# Side-chain swaps in an antibody Fv against an Ordospora small nuclear ribonucleoprotein

The target is a small nuclear ribonucleoprotein from Ordospora.

Target sequence: MGRNAVPSLAKLLHTQVVIKMSNGVVLEGVILGYDAYMNAVLSDISEPEGMPFSVIVRGEFVESIVPVDKSE

Starting Fv, numbered sequentially along each chain: VH: QVQLVQSGAEVKKPGASVKVSCKASGYIFLKYEMNWVRQAPGQGLEWIGWIIINVGMIKYNEKFKGRVTMTRDTSISTAYMELSRLRSDDTAVYYCATLVFRGREKSMYWGQGTLVTVSS VL: DIQMTQSPSSLSASVGDRVTITCKASQNIDDSLAWFQQKPGKAPKALIYSADDLESGVPSRFSGSGSGTDFTLTISSLQPEDFATYYCQQYYEQELTFGQGTKLEIK

Predicted starting complex, target first:
């Protein structure tokens, strides 16, 4: 079972990312963990505003994940 | 200041259970994961597992799966680790530790440790 | 799981010496490597993350290098307070693992 259009989550663990969902939603936050079923926990969410501290992002609905490699 | 304050030392008999608490302050408890790590006398560090506080997602070290339960009470900013069916080789100092982010910078903060002694 | 092997298991050195401790991962972990210092009776203290990123407040005599499978912690001029056990730890996988430790003794 592979991750659809999603790079290896191991390389993204504990990093700031921008996630584009297949429904057009864009999330920015930190990946704290993931499970074997491609569900990831995104925390410290800066985009969109007003989000809970953490959400579970299902991998099957992810279009892309791009790390934010620049320093703050 | 980030602070993790753990419950006091425990003495247990083989077959019993122990529940160690870790009260967090100085940061937003819901934002981060909590790790549990132990160190047997004279030995190295051994990771037990983590829990992502807000959502409750858990990862256990396979060595402890079936005997360890991690929980939290967000209303009092406290994480718990319970180890059951204790054996003498479970004697160790048990630590909680959290990884806190500031942008790309990461800092790990540790509790003071809880000595659990298992003896007959 | 990813196994971390430290070398040496112990070493003795004098104040002012340059000390090098190595850590080898059983598979590629990129730069997802941390170093910790632990003094007797105390909790571990983070020194370095991302193989070479020094934690705030850690003296500049500490440095880290490496990527992939081979990593090094260096103390450029050993001080009496550096007597401790040092651990490497990978966080490339969610199942974290530590090296067995390197005990540094001051002559």
């Amino acid at each position: 079972m592979g991750r659809n259009a999603v790079p290896s989550l191991a390389k993204l663990l504990h990093t700031q990312v921008v996630i584009k969902m297949s429904n057009g939603v864009v999330l920015e936050g930190v990946i704290l963990g993931y499970d074997a079923y491609m569900n990831a926990v995104l925390s410290d969410i800066s985009e969109p505003e007003g989000m809970p501290f953490s959400v579970i992002v299902r991998g099957e609905f992810v279009e892309s994940i791009v790390p934010v490699d620049k320093s703050e | 200041q980030v602070q993790l304050v753990q419950s006091g030392a425990e003495v247990k008999k083989p077959g019993a259970s122990v529940k160690v608490s870790c009260k967090a302050s100085g940061y937003i408890f819901l934002k981060y994961e909590m790790n549990w790590v132990r160190q047997a006398p004279g030995q190295g560090l051994e990771w037990i597992g983590w829990i992502i506080i807000n959502v409750g997602m858990i990862k256990y070290n396979e060595k402890f799966k079936g005997r360890v339960t991690m929980t939290r009470d967000t209303s009092i900013s406290t994480a718990y680790m319970e180890l059951s069916r204790l054996r003498s080789d479970d004697t160790a100092v048990y630590y909680c530790a959290t990884l806190v982010f500031r942008g790309r910078e990461k800092s790990m903060y540790w509790g003071q440790g809880t000595l659990v002694t298992v003896s007959s | 799981d990813i196994q971390m092997t430290q070398s040496p298991s112990s070493l003795s050195a004098s104040v002012g010496d340059r000390v090098t401790i190595t850590c080898k991962a059983s598979q590629n972990i990129d730069d997802s490597l941390a170093w910790f210092q632990q003094k007797p009776g105390k909790a571990p203290k983070a020194l370095i993350y991302s193989a070479d990123d020094l934690e705030s407040g850690v003296p500049s005599r500490f440095s880290g290098s490496g990527s992939g499978t081979d990593f090094t912690l260096t103390i450029s001029s050993l001080q009496p307070e550096d007597f401790a056990t040092y651990y490497c730890q990978q966080y490339y996988e969610q199942e974290l693992t530590f090296g067995q430790g390197t005990k540094l003794e001051i002559k």

All structures and binding outcomes here are computed predictions, not measurements.

## Heavy M57W

Heavy M57, in CDR-H2, rests against target Y34 and V41. Introducing tryptophan increases predicted affinity, and this variant becomes the incumbent, the design to beat.

W57 keeps both partners and adds target D35, N39 and I56, while light D53 gains a salt bridge to target K70. The broad indole ring probably covers these strands more fully than a slender methionine can.

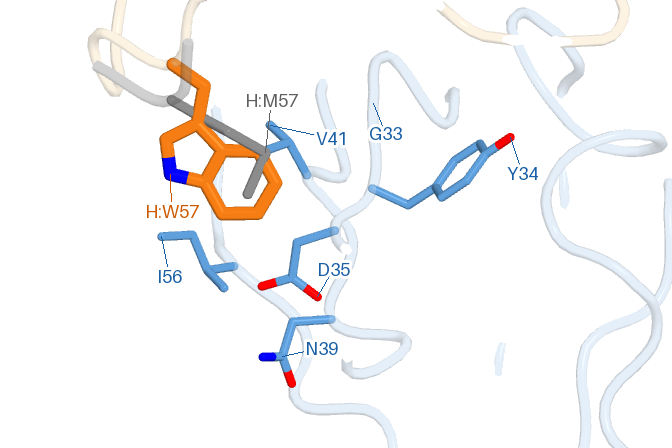
Heavy M57W beside target Y34, D35, N39, V41 and I56, with the old side chain gray, the new one orange and target residues blue. Dashes in these pictures mark polar contacts in a single prediction; the text goes by what most predictions agree on, which may be fewer bonds.

## Heavy K106R/light D31E

Heavy K106, in CDR-H3, hydrogen-bonds to the backbone of target H14. Light D31, in CDR-L1, has no lasting partner. The predicted consequence of the two swaps is much stronger binding, and both pass into the incumbent.

R106 only grazes H14, and E31 makes no lasting contact either. Both swaps preserve charge and lengthen the side chain, but the contacts do not explain the gain.

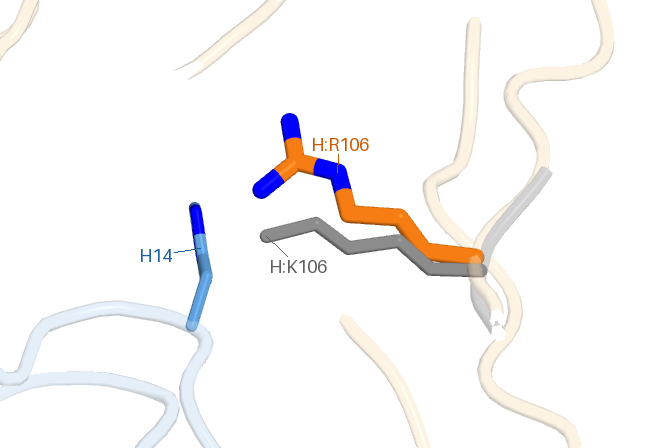
Heavy K106R beside target H14.

## Heavy L30F/L99V

Heavy L30, in CDR-H1, lies against target F53, and heavy L99, in CDR-H3, against target H14. This variant's modelled grip is far looser than the incumbent's.

F30 still meets F53, but the shorter V99 no longer holds H14. A gap beside the histidine is a plausible cause, though the added bulk at heavy 30 could also contribute.

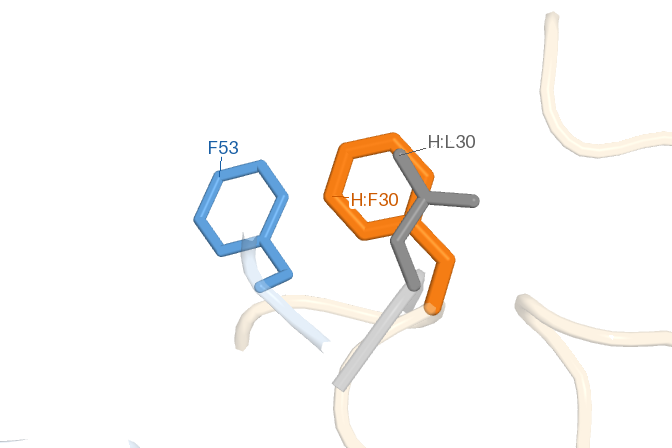
Heavy L30F beside target F53.

## Light Y91W

Light Y91, in CDR-L3, just brushes target L13. With tryptophan here, predicted affinity stays about level, and the incumbent stands.

W91 settles against L13, and heavy R106 gains a hydrogen bond to the backbone of target H14. However, heavy E33 loses its packing with H14, and light D53 its salt bridge to target K70. The gains and losses may simply cancel.

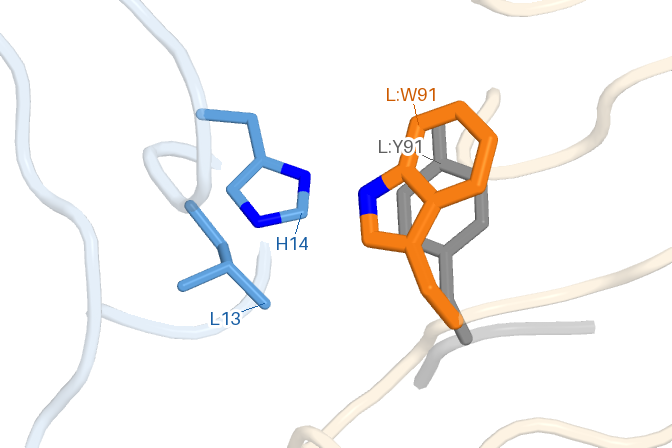
Light Y91W beside target L13 and H14.

## Heavy F101L

Heavy F101, in CDR-H3, contacts target H14 and V30. The prediction for leucine is a large drop in affinity.

L101 keeps V30 but loses H14. Contacts shift elsewhere too: light D30 gains a salt bridge to target K11, for example, while light D53 loses its bridge to target K70. Leucine is hydrophobic but lacks the flat ring that probably lets phenylalanine span valine and histidine together.

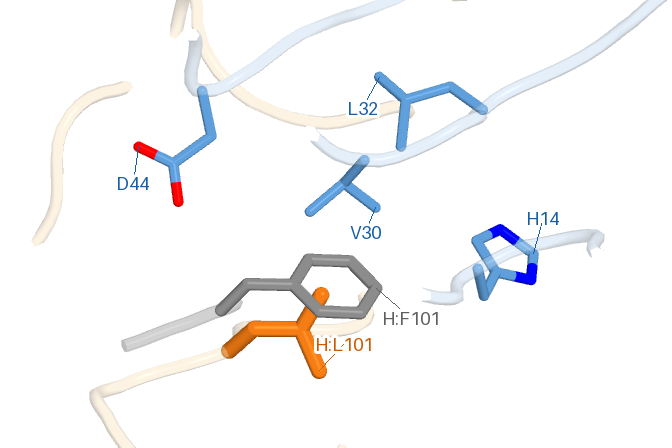
Heavy F101L among target H14, V30, L32 and D44.

## Heavy I52V

Heavy I52, in CDR-H2, sits against target L32 and V41. Introducing valine sharply decreases predicted affinity.

The variant cannot be placed reliably on the target, so its contacts are unknown. Valine is only one carbon smaller, which suggests that this hydrophobic patch needs to be filled closely.

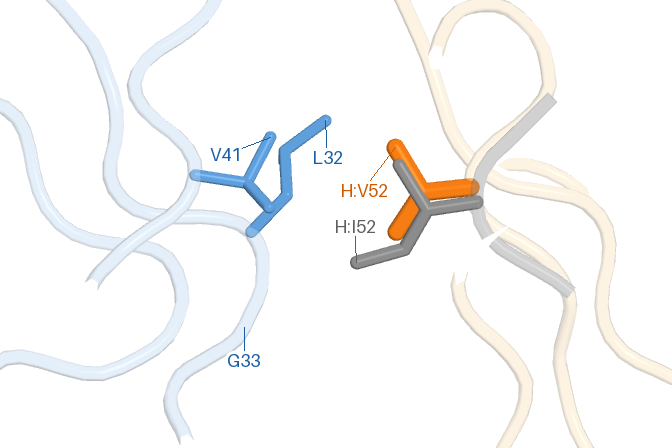
Heavy I52V beside target L32, G33 and V41.

## Heavy Y32T/heavy I52E/light D53G

Heavy Y32, in CDR-H1, leans on target D44, and heavy I52 covers target L32 and V41. Light D53, in CDR-L2, pairs with target K70. The computed consequence of swapping all three is much weaker binding.

No dependable binding arrangement emerges. A carboxylate against leucine and valine is likely to be costly, consistent with the sensitivity seen in I52V, but losing the tyrosine ring and the salt bridge may matter too.

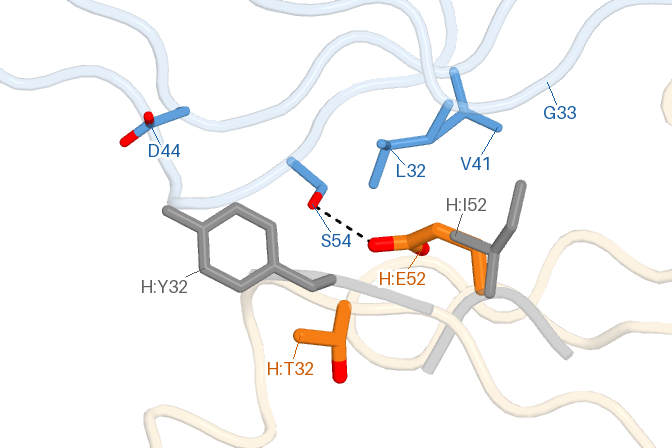
Heavy I52E and Y32T with target L32, G33, V41, D44 and S54.

## Heavy E33D/heavy W57M/light E55F

Heavy E33, in CDR-H1, hydrogen-bonds to target H14, and heavy W57 covers the patch around target Y34 and V41. Light E55, in CDR-L2, has no regular partner. The variant's predicted grip is far looser than before.

Its position on the target is uncertain. Returning to methionine presumably gives up the tryptophan's benefit, yet the starting design docks with M57, so the other swaps probably contribute. Aspartate, for instance, may be too short to reach H14.

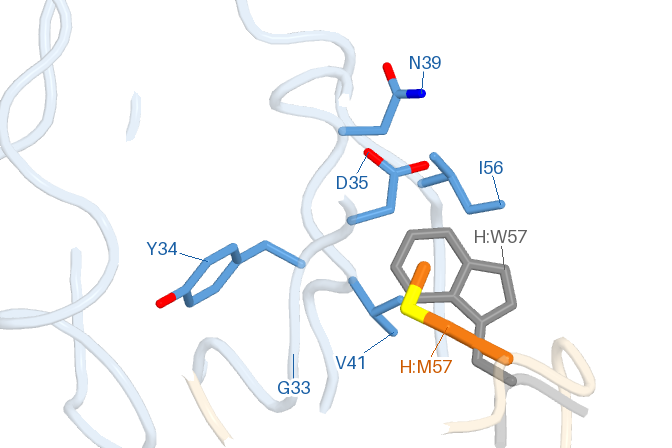
Heavy W57M beside target Y34, D35, N39, V41 and I56.

## Heavy W57R/G103R/R106E

Heavy W57 lies across target Y34, D35, N39, V41 and I56. In CDR-H3, G103 skims target Q16 and R106 skims target H14. For this variant, predicted affinity falls steeply relative to the incumbent.

The model offers no trustworthy complex. Arginine may be a poor substitute for indole over valine and isoleucine, but the variant also replaces a flexible glycine and reverses a charge, so the cause cannot be isolated.

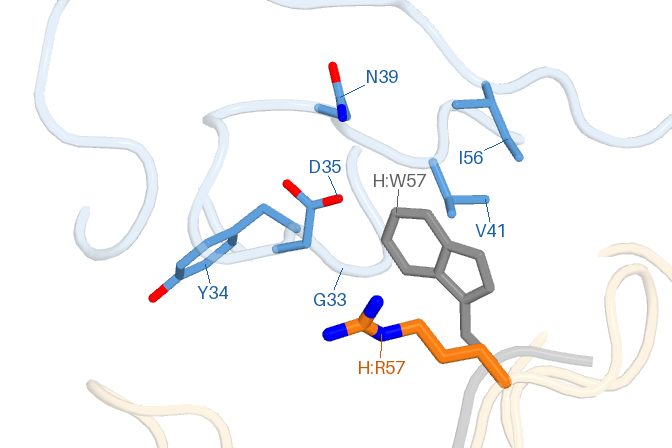
Heavy W57R, laid onto the earlier design's pose, beside target Y34, D35, N39, V41 and I56.

## Heavy N54L/light D53N

Heavy N54, in CDR-H2, touches target S54, and light D53 forms a salt bridge with target K70. Affinity is predicted to be far lower after these swaps.

L54 still meets S54, while the neutral N53 only grazes K70. Heavy Y32 and F101 pick up target L32, but heavy W57 loses target I56 and heavy E33 loses its packing with target H14. The missing charge pair could be responsible, as could a greasy leucine beside a polar serine.

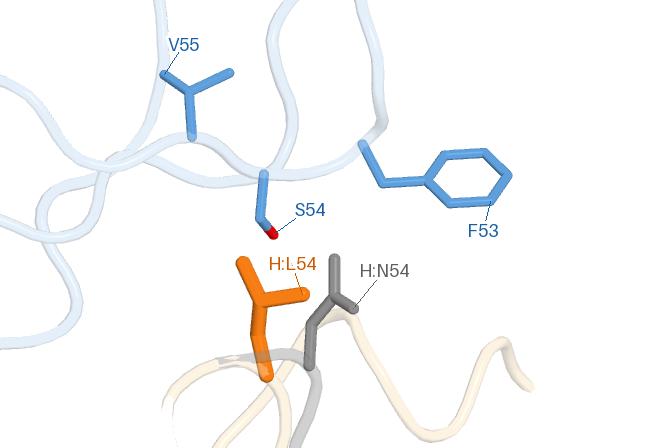
Heavy N54L beside target F53, S54 and V55.

## Heavy L30V/light Y91F/light Y92W

Heavy L30 contacts target F53. In CDR-L3, light Y91 brushes target L13 and light Y92 rests on target A10. Introducing the three swaps greatly decreases modelled affinity.

V30 keeps F53, F91 presses on L13, and W92 keeps A10 while adding a backbone hydrogen bond to target Y34. Heavy R106 and light Y49 gain hydrogen bonds to target H14, and light D30 pairs with target K11. Although light Q94 loses L13, the contacts do not account for so large a fall. More contacts need not mean a better design.

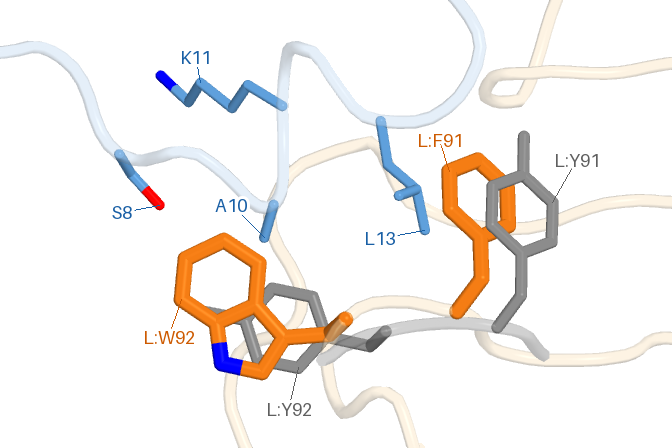
Light Y92W and Y91F with target S8, A10, K11 and L13.

## Heavy L30W/K31Q/R106N

Heavy L30 and K31, in CDR-H1, both touch target F53. K31 also forms a salt bridge with target D44 and a backbone hydrogen bond to target S43, while heavy R106 grazes target H14. The expected consequence of these swaps is much weaker binding.

The variant finds no reliable placement. Glutamine cannot supply the positive charge that complements D44, and tryptophan may crowd F53, but neither effect is separated from the loss of the arginine.

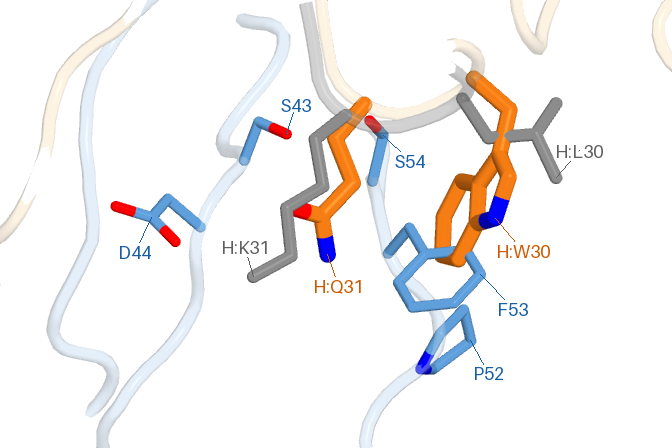
Heavy K31Q and L30W, laid onto the earlier design's pose, with target S43, D44, P52, F53 and S54.

## Heavy V55I/light Q94Y

Heavy V55, in CDR-H2, contacts target V41 and I56. Light Q94, in CDR-L3, fits against target L13, G33 and Y34 and hydrogen-bonds to the Y34 backbone. This variant's computed grip is much looser than the incumbent's.

How it would sit on the target is unresolved. Both swaps add bulk where the fit may already be close, and tyrosine lacks the amide suited to that backbone bond.

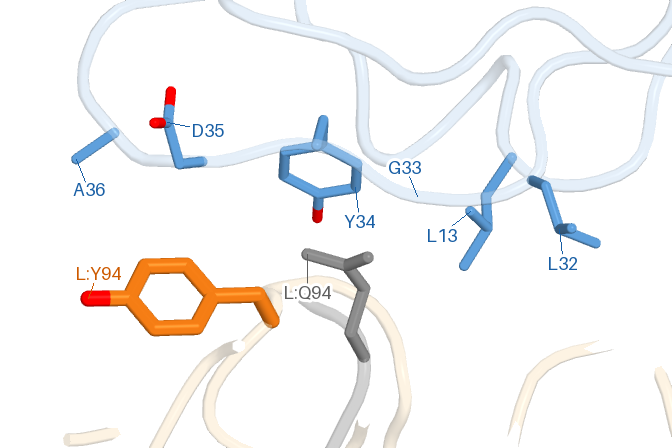
Light Q94Y beside target L13, L32, G33, Y34, D35 and A36.

## Heavy I28V/light S32Y/light D53K

Heavy I28, in CDR-H1, touches target F53. Light S32, in CDR-L1, skims target A10, and light D53 pairs with target K70. For this variant, predicted affinity falls far below the incumbent's.

V28 retains F53. Light Y32 lies against target K11 and hydrogen-bonds to its backbone, but light D30 loses its packing with K11 and light Y92 loses A10. K53 only grazes K70. Repulsion between the lysines is a plausible cost, as is the new tyrosine displacing its neighbors from the target's helix.

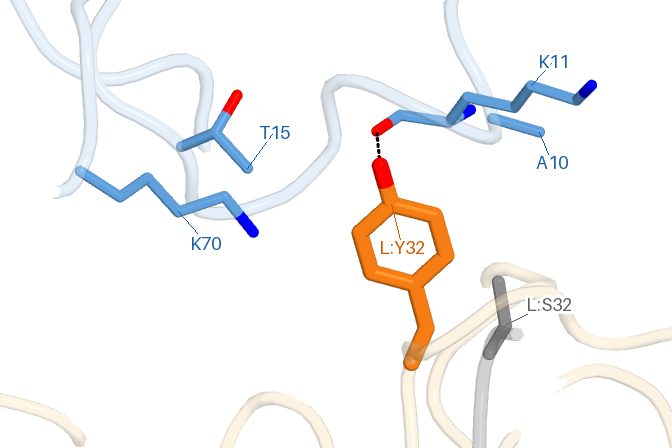
Light S32Y with target A10, K11, T15 and K70.

## Heavy E105S/light E55M/light L96Y

Heavy E105 in CDR-H3, light E55 in CDR-L2 and light L96 in CDR-L3 all lack a persistent target partner. The prediction for these swaps is higher affinity, and all three join the incumbent.

S105 and M55 still make no lasting contact, and Y96 only brushes target H14. Elsewhere, heavy R106 hydrogen-bonds to the H14 backbone, light Y49 hydrogen-bonds to H14, and light D30 forms a salt bridge with target K11. The swaps may act indirectly by settling their neighbors. The same bonds appear in the unfavorable variant carrying light Y92W, however, so they are no guarantee.

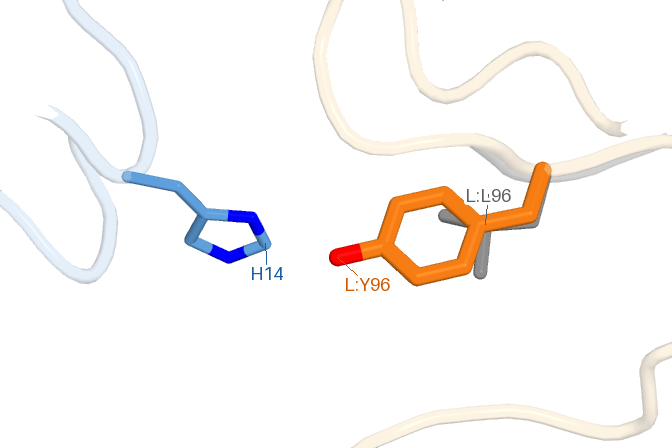
Light L96Y beside target H14.

## Heavy L30E/heavy W57Q/light Q94W

Heavy L30 touches target F53, heavy W57 covers the patch around target V41, and light Q94 bonds to the backbone of target Y34. Introducing these swaps markedly decreases predicted affinity.

No convincing complex results. The variant puts a charge beside a phenylalanine, removes the broad indole from heavy 57 and again replaces the glutamine with a large ring. Any of these could disrupt the fit.

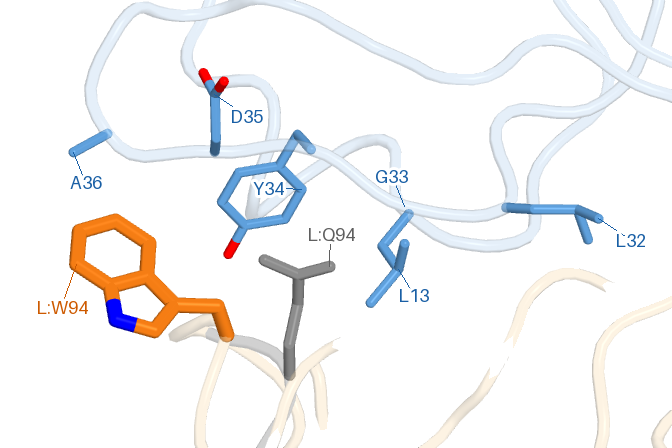
Light Q94W beside target L13, L32, G33, Y34, D35 and A36.

## Heavy R104K

Heavy R104, in CDR-H3, makes a backbone hydrogen bond to target Q16, bonds to the backbone of target D69 and lies against target K70. The predicted consequence of lysine is roughly preserved binding, and the incumbent keeps its arginine.

K104 trades those contacts for a hydrogen bond to the K70 backbone. This target loop seems to accept either long, positively charged donor.

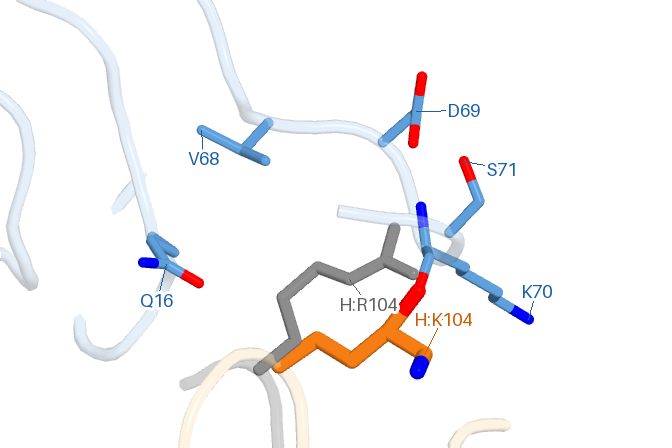
Heavy R104K with target Q16, V68, D69, K70 and S71.

## Light Y49F/Y92F/E93S

Light Y49, a framework residue, touches and hydrogen-bonds to target H14. In CDR-L3, Y92 rests on target A10, and E93 skims A10 and target Y34. The variant's modelled grip is looser than before.

F49 and S93 make no lasting contact, while F92 keeps A10 and adds a backbone hydrogen bond to Y34. Light D30 loses its salt bridge to target K11, and light Q94 loses target L13 and G33. Removing the hydroxyl that bonds to H14 is a likely contributor, though it is not tested alone.

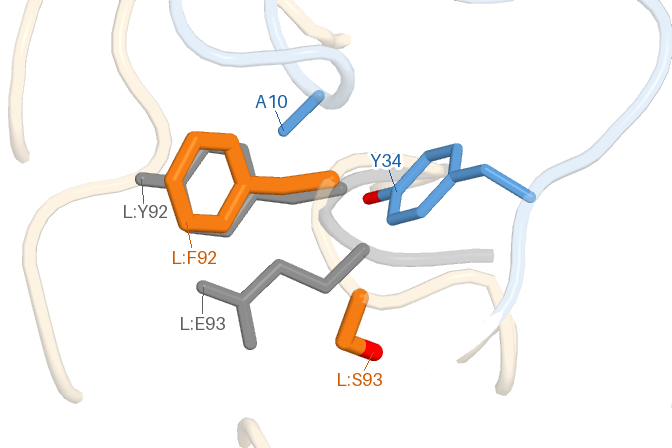
Light Y92F and E93S beside target A10 and Y34.

## The resulting design

The best design overall carries heavy M57W/E105S/K106R and light D31E/E55M/L96Y. It is predicted to bind far better than the starting Fv, with moderate confidence in the modelled interface.

Final sequence: VH: QVQLVQSGAEVKKPGASVKVSCKASGYIFLKYEMNWVRQAPGQGLEWIGWIIINVGWIKYNEKFKGRVTMTRDTSISTAYMELSRLRSDDTAVYYCATLVFRGRSRSMYWGQGTLVTVSS VL: DIQMTQSPSSLSASVGDRVTITCKASQNIDESLAWFQQKPGKAPKALIYSADDLMSGVPSRFSGSGSGTDFTLTISSLQPEDFATYYCQQYYEQEYTFGQGTKLEIK

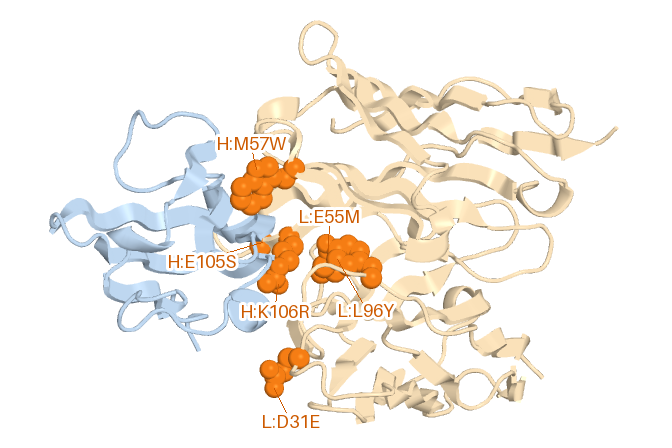
The whole final complex, with the target pale blue, the binder pale orange and side chains that differ from the start as orange spheres.

## What the target wants from a binder

The predictions favor close hydrophobic coverage of the target's strands. Single swaps give the clearest evidence: isoleucine at heavy 52 against target L32 and V41, tryptophan at heavy 57 reaching from target Y34 to I56, and phenylalanine at heavy 101 over target H14 and V30. Smaller replacements fare worse at all three.

Other preferences rest on modelled contacts and combined swaps, so they are less certain. Target H14 is met by packing from heavy L99 and hydrogen bonds from heavy E33, heavy R106 and light Y49. Target F53 takes aliphatic side chains at heavy 28 and 30, and target A10 takes the ring of light Y92. The Y34 backbone suits the slim amide of light Q94. Complementary charges fit at heavy K31, facing target D44, and light D30, facing target K11. Heavy 104 accepts arginine or lysine.

The predictions argue against shrinking the hydrophobic anchors or putting charge in their place. They also suggest caution with large rings at light 94 and with removing the acid at light 53, although its bridge to target K70 comes and goes. Positions with little direct contact remain worth exploring, since two of the favorable variants change only such residues.